Side-chain edits in a minibinder against a Saccharomonospora FHA domain-containing protein

The target is an FHA domain-containing protein from Saccharomonospora.

Target sequence: PAPGADPYGQQGYGAPGAPPGAPGAPPGMPPGANRPLSAMLQLDDGSNRTYSLKQGGNVVGRGQDADFRLPDTGVSRRHLEVTWDGQSATLADIGSTNGTTVNGTPIQTWQLADGDVIRVGHSSLVFRTQG

Starting binder: SPEENKSVEELIREIKRLIRRGGLTPSQARARLNNIVPIIEMAREKHPGDEAAVEREIRRQLRQFKPGLKAMIRRVREERRRARQQ

Backbone model:
């Protein structure tokens, strides 16, 4: 390798100690950030079962590993996923056999709004937010 | 019927008018507007390379979208009316 490079560090090494503490942990919420809402799916079948959405992914399906299990044979084991970030919810059909509708519209992905009615198999779910 | 003959553009215009005048919250209105795009994308995925089938599918889905939007608008208006009576 060529010895022409100057290998010593900047002349400042050995300078006064490290800078006073770096800015702390990431700054707080940006101005204008909204307070998180709560959101849920309500099964409209007389049972009045509800499922409160967790932050992140929430799987709806007939299978044991679904977050909200529906005992409807027209519902796939993993039918749809609702992704919740505290302010908005996005629904995705994740490969269901019979499809998913929202307010009568067949969908693959759908940004939910308070009061949306989701149909899967023979079941109806109502999406609600509070906050 | 006249409803069956509306173009995709005409249906989108009507949907946007309903959203603008419906008294939805800004969040609700944004969600409905954002949902038009996946309708178009899904139709293209379902009928790749078949523009006539894509157009028919988009029109069908937009015609189904309108009643759901109207029902949502009615619910929001009724909830607001009820709240004013408290």
């Amino acid at each position: 390798p060529a010895p022409g490079a100057d290998p010593y560090g900047q002349q400042g090494y050995g300078a006064p100690g490290a800078p006073p503490g770096a800015p702390g942990a990431p700054p707080g919420m940006p101005p204008g950030a909204n307070r998180p809402l709560s959101a849920m799916l309500q099964l409209d079948d007389g049972s009045n079962r509800t499922y409160s959405l967790k932050q992140g992914g929430n799987v709806v399906g007939r299978g044991q590993d679904a977050d909200f299990r529906l005992p409807d044979t027209g519902v796939s084991r993993r039918h749809l996923e609702v992704t919740w970030d505290g302010q908005s919810a996005t629904l995705a059909d994740i490969g269901s056999t019979n499809g998913t509708t929202v307010n009568g519209t067949p969908i693959q992905t759908w940004q939910l709004a308070d009061g949306d009615v989701i149909r899967v198999g023979h079941s109806s779910l109502v999406f609600r937010t509070q906050g | 019927s006249p409803e069956e003959n509306k173009s995709v553009e005409e249906l989108i215009r009507e949907i946007k008018r309903l959203i603008r005048r419906g008294g939805l919250t800004p969040s609700q209105a944004r969600a409905r507007l954002n949902n038009i795009v996946p309708i178009i994308e899904m139709a293209r995925e379902k009928h790749p390379g078949d523009e006539a089938a894509v157009e028919r599918e988009i029109r069908r889905q937009l015609r189904q979208f309108k009643p759901g939007l109207k029902a949502m608008i009615r619910r929001v208006r009724e909830e607001r009316r009820r709240a004013r009576q408290q």

All structures and outcomes here are computed predictions, and none has been confirmed by experiment.

Round 1. Assuming the binder acquires P38L/R75K, the complex is predicted to be far more stable. The starting design has no reliable placement on the target, whereas this one does. L38, in binder helix 2, rests against target strand residues T109 and W110, and K75, in helix 3, grazes target N103 and V117. Replacing proline plausibly steadies the helix while adding nonpolar surface, although the two edits cannot be credited separately. Both are kept, making this design the incumbent.

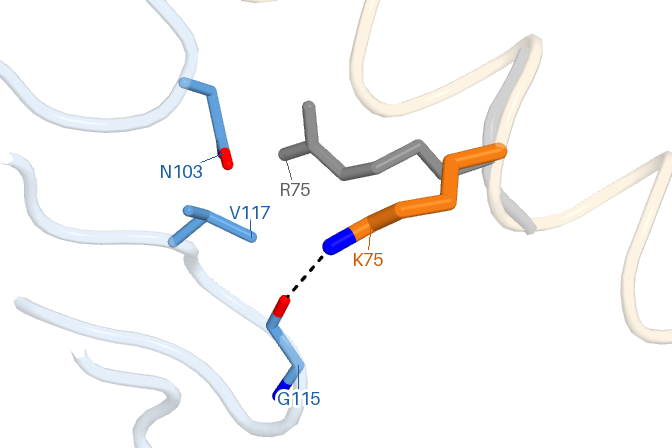
R75K near target N103, G115 and V117, with the old binder laid onto the new pose, the old side chain in gray, the new in orange and target residues in blue. In every panel, a dashed line is a polar contact in that particular model; the text counts only contacts that most of the models share.

Round 2. For binding to the target, M42N/F65Y is predicted to be very harmful. M42, in helix 2, lies against target Q108 and T109, but the shorter asparagine finds no lasting contact. Position 65, in helix 3, still meets target W110 as tyrosine, and the pose shifts. Lost reach or an awkwardly buried hydroxyl could be responsible. The incumbent stays.

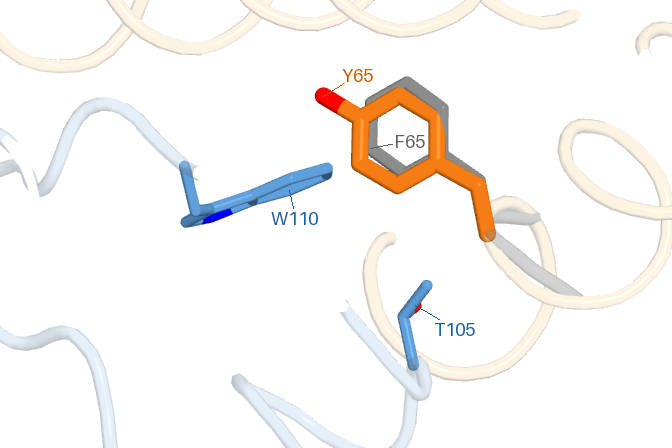
F65Y beside target T105 and W110, with the old binder laid onto the new pose.

Round 3. M72F has a clear predicted consequence for complex formation: a gain. Methionine at this helix 3 position only brushes target N103, A113, D114 and D116, while phenylalanine settles against N103, G115 and D116. A flat ring may suit the surface at G115, which has no side chain to get in the way. Binder K75 also closes onto target V117, and binder E79 gains a salt bridge to target R128. M72F joins the incumbent.

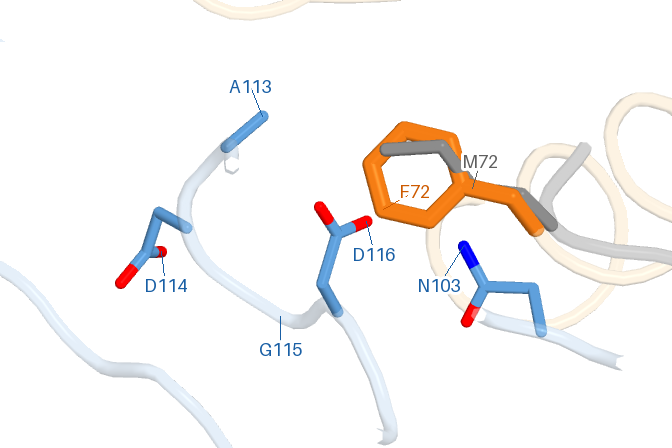
M72F with target N103 and A113 through D116.

Round 4. M42Q on the target is, by prediction, a probable wash. Methionine's packing against target T109 gives way to a hydrogen bond with that residue's backbone. The two side chains have similar reach, so one interaction may simply pay for the other. The incumbent keeps M42.

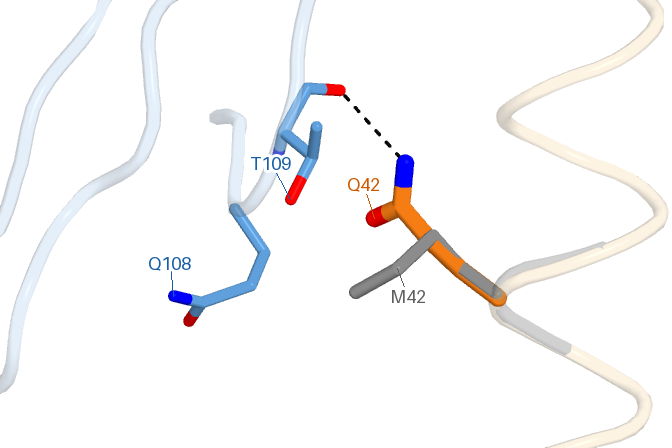
M42Q beside target Q108 and T109, with the old binder laid onto the new pose.

Round 5. If the binder takes on N35T/L38F, the complex is expected to be far less stable. In helix 2 of the incumbent, N35 fits against target W110 and Q111 and hydrogen-bonds to the Q111 backbone, while L38 covers target T109 and W110. The variant cannot be placed reliably. Threonine may fall short of the backbone, or phenylalanine may crowd the strand. Neither edit is kept.

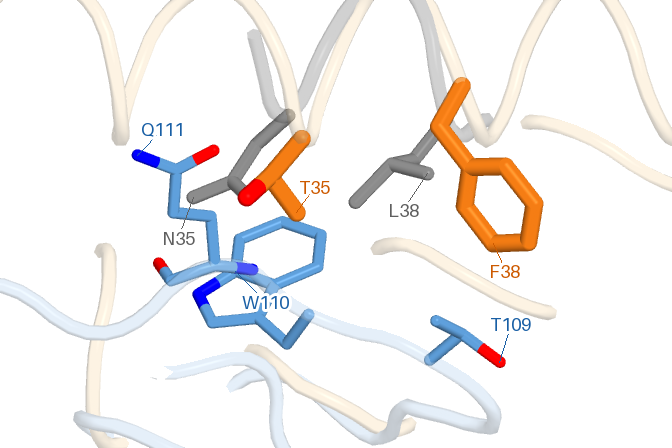
N35T/L38F near target T109, W110 and Q111, with the variant laid onto the earlier pose.

Round 6. For predicted binding, A31S/Q61A is strongly detrimental. In helix 2, serine retains alanine's contact with target Q111 and adds a hydrogen bond to its backbone. In helix 3, position 61 loses a faint contact with target P106. Meanwhile binder R32 comes against target W110 and binder I39 leaves it. The new hydrogen bond may not repay that loss of nonpolar packing, and the pair is dropped.

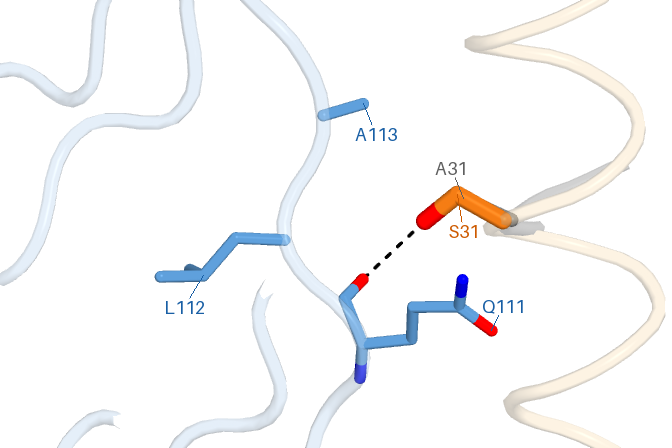
A31S with target Q111, L112 and A113.

Round 7. The computed consequence of R32Q/L38A for complex formation is a large loss. R32, in helix 2, forms a salt bridge with target D116 and a hydrogen bond to the target Q111 backbone, whereas neutral glutamine only skims W110 and D116. Alanine at 38 loses leucine's hold on the strand. The pose shifts, separating binder I39 from target W110 and binder Q64 from target P106. Both charge and bulk are removed, so either could matter. The incumbent stands.

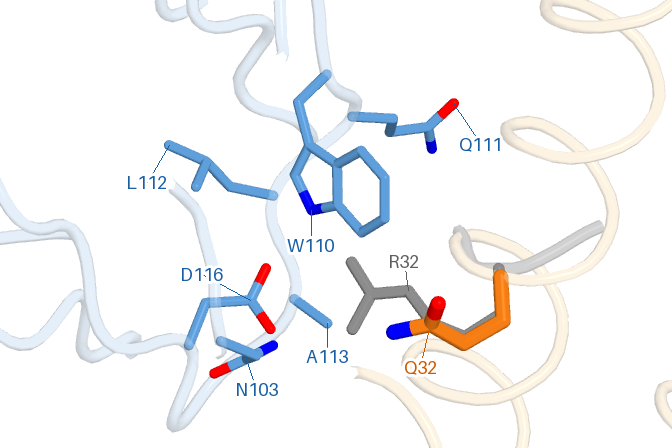
R32Q among target N103, W110, Q111 and D116.

Round 8. F65A on the target is modelled as a severe impairment. Binder F65 normally leans on target W110, and with only a methyl group there the binder has no dependable placement. This single edit suggests that a large side chain against the tryptophan helps anchor the whole interface. F65 is retained.

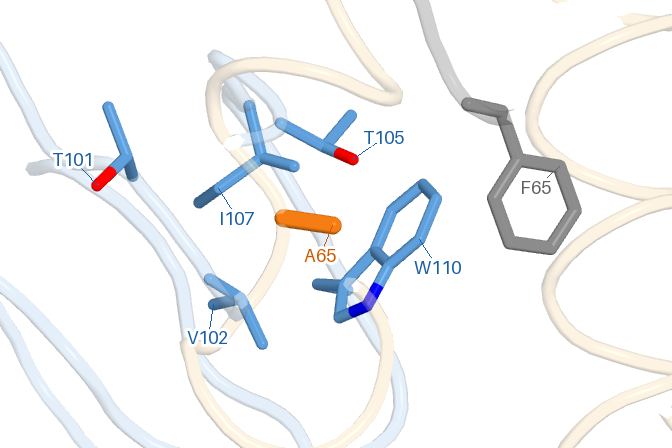
F65A near target T101, V102, T105, I107 and W110, with the variant laid onto the earlier pose.

Round 9. Assuming the binder acquires R32K/F65A, the modelled complex is far less stable. Again no reliable pose emerges to preserve the contacts with target Q111, D116 and W110. Lysine keeps arginine's charge, but because F65A is so damaging alone, we cannot tell whether it would serve at position 32. Both edits are discarded.

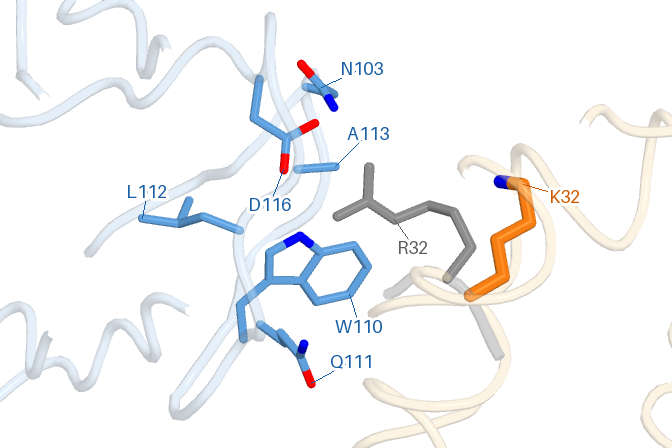
R32K among target N103, W110, Q111 and D116.

Round 10. For binding to the target, F72L is predicted to do great harm. The ring's contact with target N103, G115 and D116 dwindles to a light touch on N103, and binder K75 comes off target V117. Hydrophobicity alone seems insufficient here, since neither branched leucine nor flexible methionine offers a broad, flat face. F72 stays.

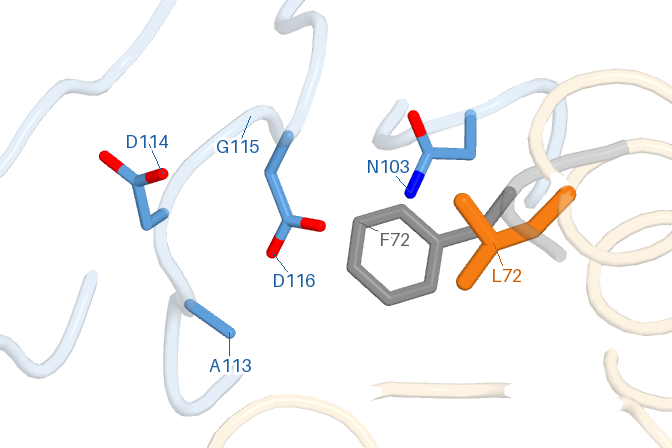
F72L with target N103 and A113 through D116.

Round 11. Q61L brings a predicted loss in complex formation. Glutamine is at the fringe of target P106, and leucine is similarly marginal at T105 and P106. Elsewhere, binder N34 loses its hydrogen bond to target Q111, and binder F72 and K75 lose their packing against target N103 and V117, respectively. The local contacts do not explain these distant changes. The edit is rejected.

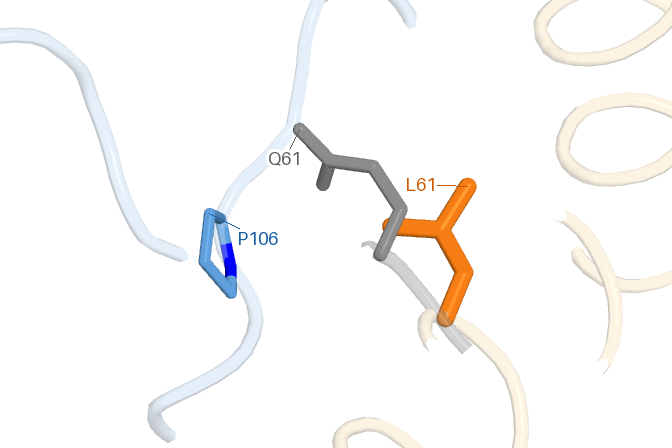
Q61L beside target P106.

Round 12. A31S/N34S on the target is a probable major impairment, according to the prediction. Binder S31 adds hydrogen bonds to the backbone of target Q111 and L112 and reaches A113. Shortening N34, also in helix 2, preserves its packing with target Q111 but removes its hydrogen bond. As in round 6, binder R32 replaces I39 against target W110. That recurrence casts suspicion on A31S, although neither round isolates it. The incumbent is unchanged.

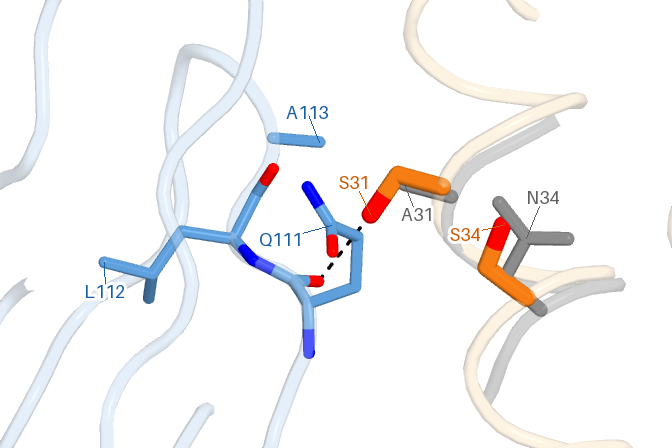
A31S/N34S with target Q111, L112 and A113.

Round 13. With M42F/F72I in the binder, the complex is expected to be much less stable. Position 42 moves from target T109 to Q108, and I72 keeps only a glancing contact with target N103. The pose shifts, binder Q28 and Q64 lose their hydrogen bonds to target D114 and T105, and binder K75 leaves target V117. The resemblance to F72L suggests that losing the ring at 72 contributes, while the share of M42F is unknown. Neither edit carries forward.

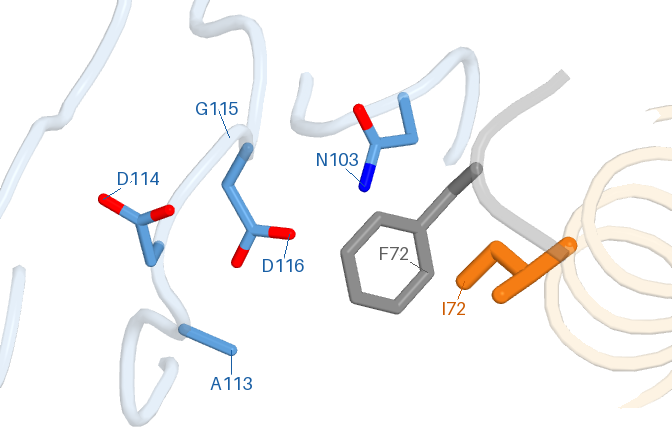
F72I with target N103 and A113 through D116.

Round 14. For modelled binding, L38V is very harmful. Leucine spans target T109 and W110, but valine scarcely reaches T109, and binder F72 also loses contact with target D116. Valine is shorter and less comfortable in a helix, so this position probably needs leucine's reach and shape as well as its nonpolar character. L38 remains.

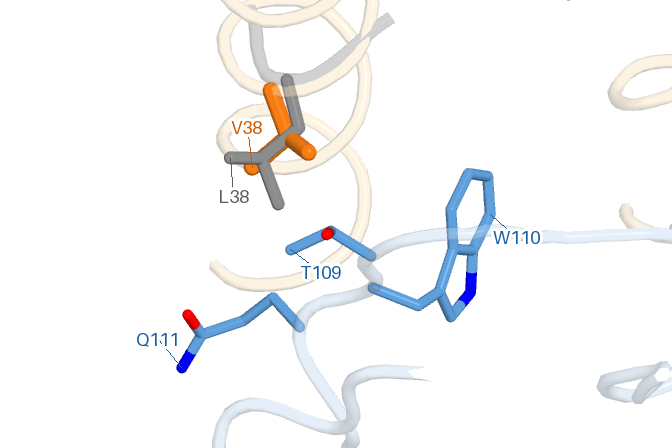
L38V with target T109, W110 and Q111.

Round 15. Q64L makes no appreciable difference to predicted complex formation. This helix 3 residue loses its packing against target P106 but keeps its hydrogen bond to target T105. That bond uses the binder's backbone, which may explain why the side chain can change. The incumbent keeps Q64.

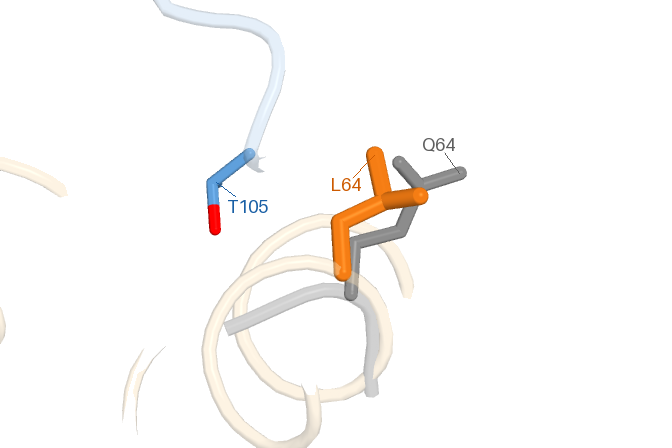
Q64L beside target T105, with the old binder laid onto the new pose.

Round 16. F65L on the target is computed to be an impairment. Leucine still sits against target W110, but binder R32 takes the place of I39 on that ring, and binder Q64 slips off target P106. The penalty is smaller than for alanine, suggesting that aliphatic bulk does part of phenylalanine's job. The edit is not adopted.

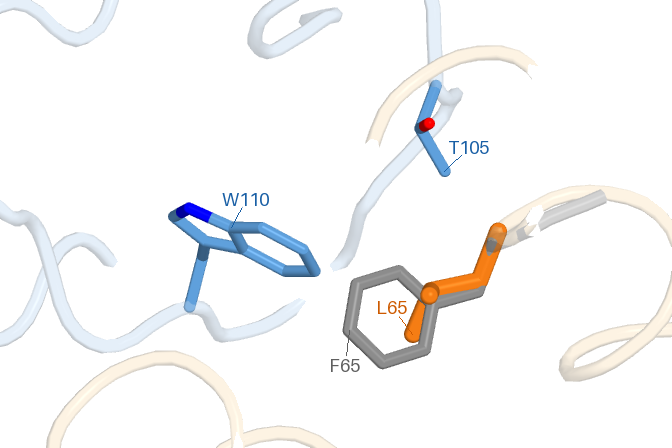
F65L beside target T105 and W110, with the old binder laid onto the new pose.

Round 17. Should the binder acquire L38P/K75R, the complex is predicted to be far less stable. The incumbent sets L38 against target T109 and W110, and K75 against target V117, near the like charge of R128. Restoring the starting residues leaves no reliable pose, even with F72 present. The sensitivity of position 38 makes proline the likelier cause, but K75R is not tested alone. The incumbent holds.

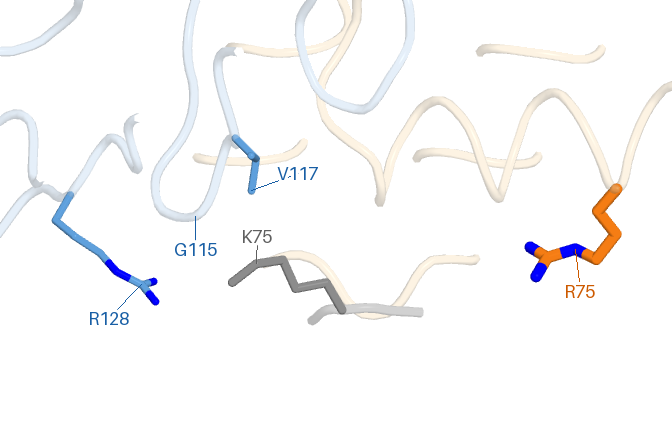
K75R near target G115, V117 and R128, with the variant laid onto the earlier pose.

Round 18. For binding to the target, Q28R/Q64T is expected to be highly damaging. Q28, in helix 2, rests on target A113 and hydrogen-bonds to the D114 backbone. Arginine exchanges these contacts for a salt bridge with D114, while T64 loses touch with target T105 and P106. The pose shifts, costing binder N34 its hydrogen bond to target Q111 and binder K75 its contact with target V117. A new salt bridge is thus no guarantee of a better interface, and the pair is set aside.

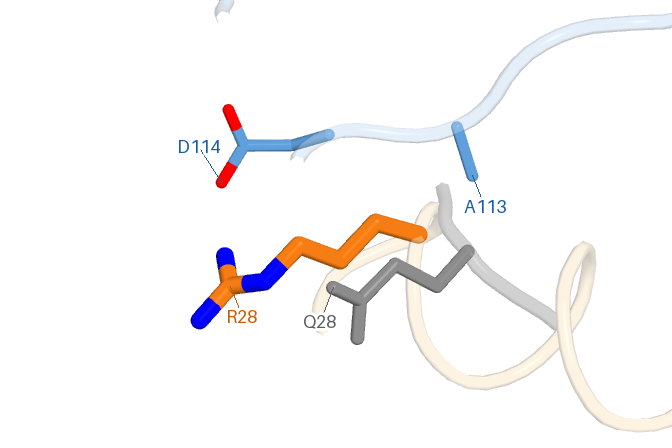
Q28R with target A113 and D114.

The best design overall carries P38L/M72F/R75K. It is predicted to bind far better than the start, and its interface is modelled with confidence.

Final binder: SPEENKSVEELIREIKRLIRRGGLTPSQARARLNNIVLIIEMAREKHPGDEAAVEREIRRQLRQFKPGLKAFIRKVREERRRARQQ

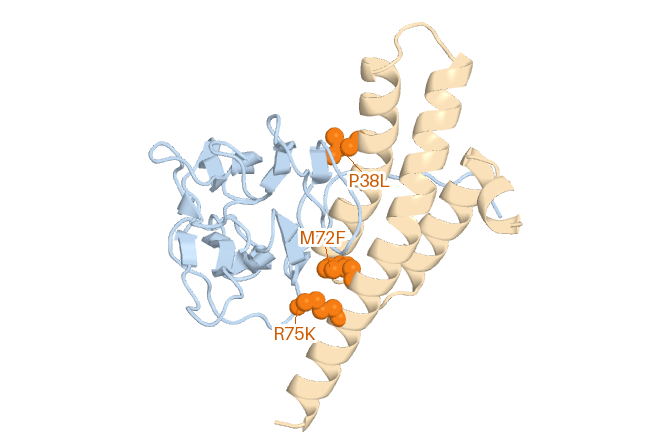
The final complex, with the target in pale blue, the binder in pale orange and the side chains that differ from the start as orange spheres.

The predictions favor a binder whose helices 2 and 3 gather nonpolar side chains around target T109 and W110. Leucine at binder position 38 and phenylalanine at 65 are the best of those tried, with I39 alongside. They also favor a flat aromatic ring at 72 over target N103, G115 and D116, accompanied by binder K75 against target V117 and binder E79 paired with target R128.

Around this core, the favored design keeps polar side chains on helix 2: Q28 for the target D114 backbone, R32 for target D116 and Q111, and N34 and N35 for Q111, with a small alanine at 31. These positions are edited only in pairs, so their individual importance is uncertain. Glutamine at 42 and leucine at 64 are tolerated, but leucine at 61 is not. The predictions argue against shrinking 38 or 65, returning proline to 38, replacing the ring at 72 with an aliphatic chain, and accepting a new hydrogen bond or salt bridge at the cost of existing packing.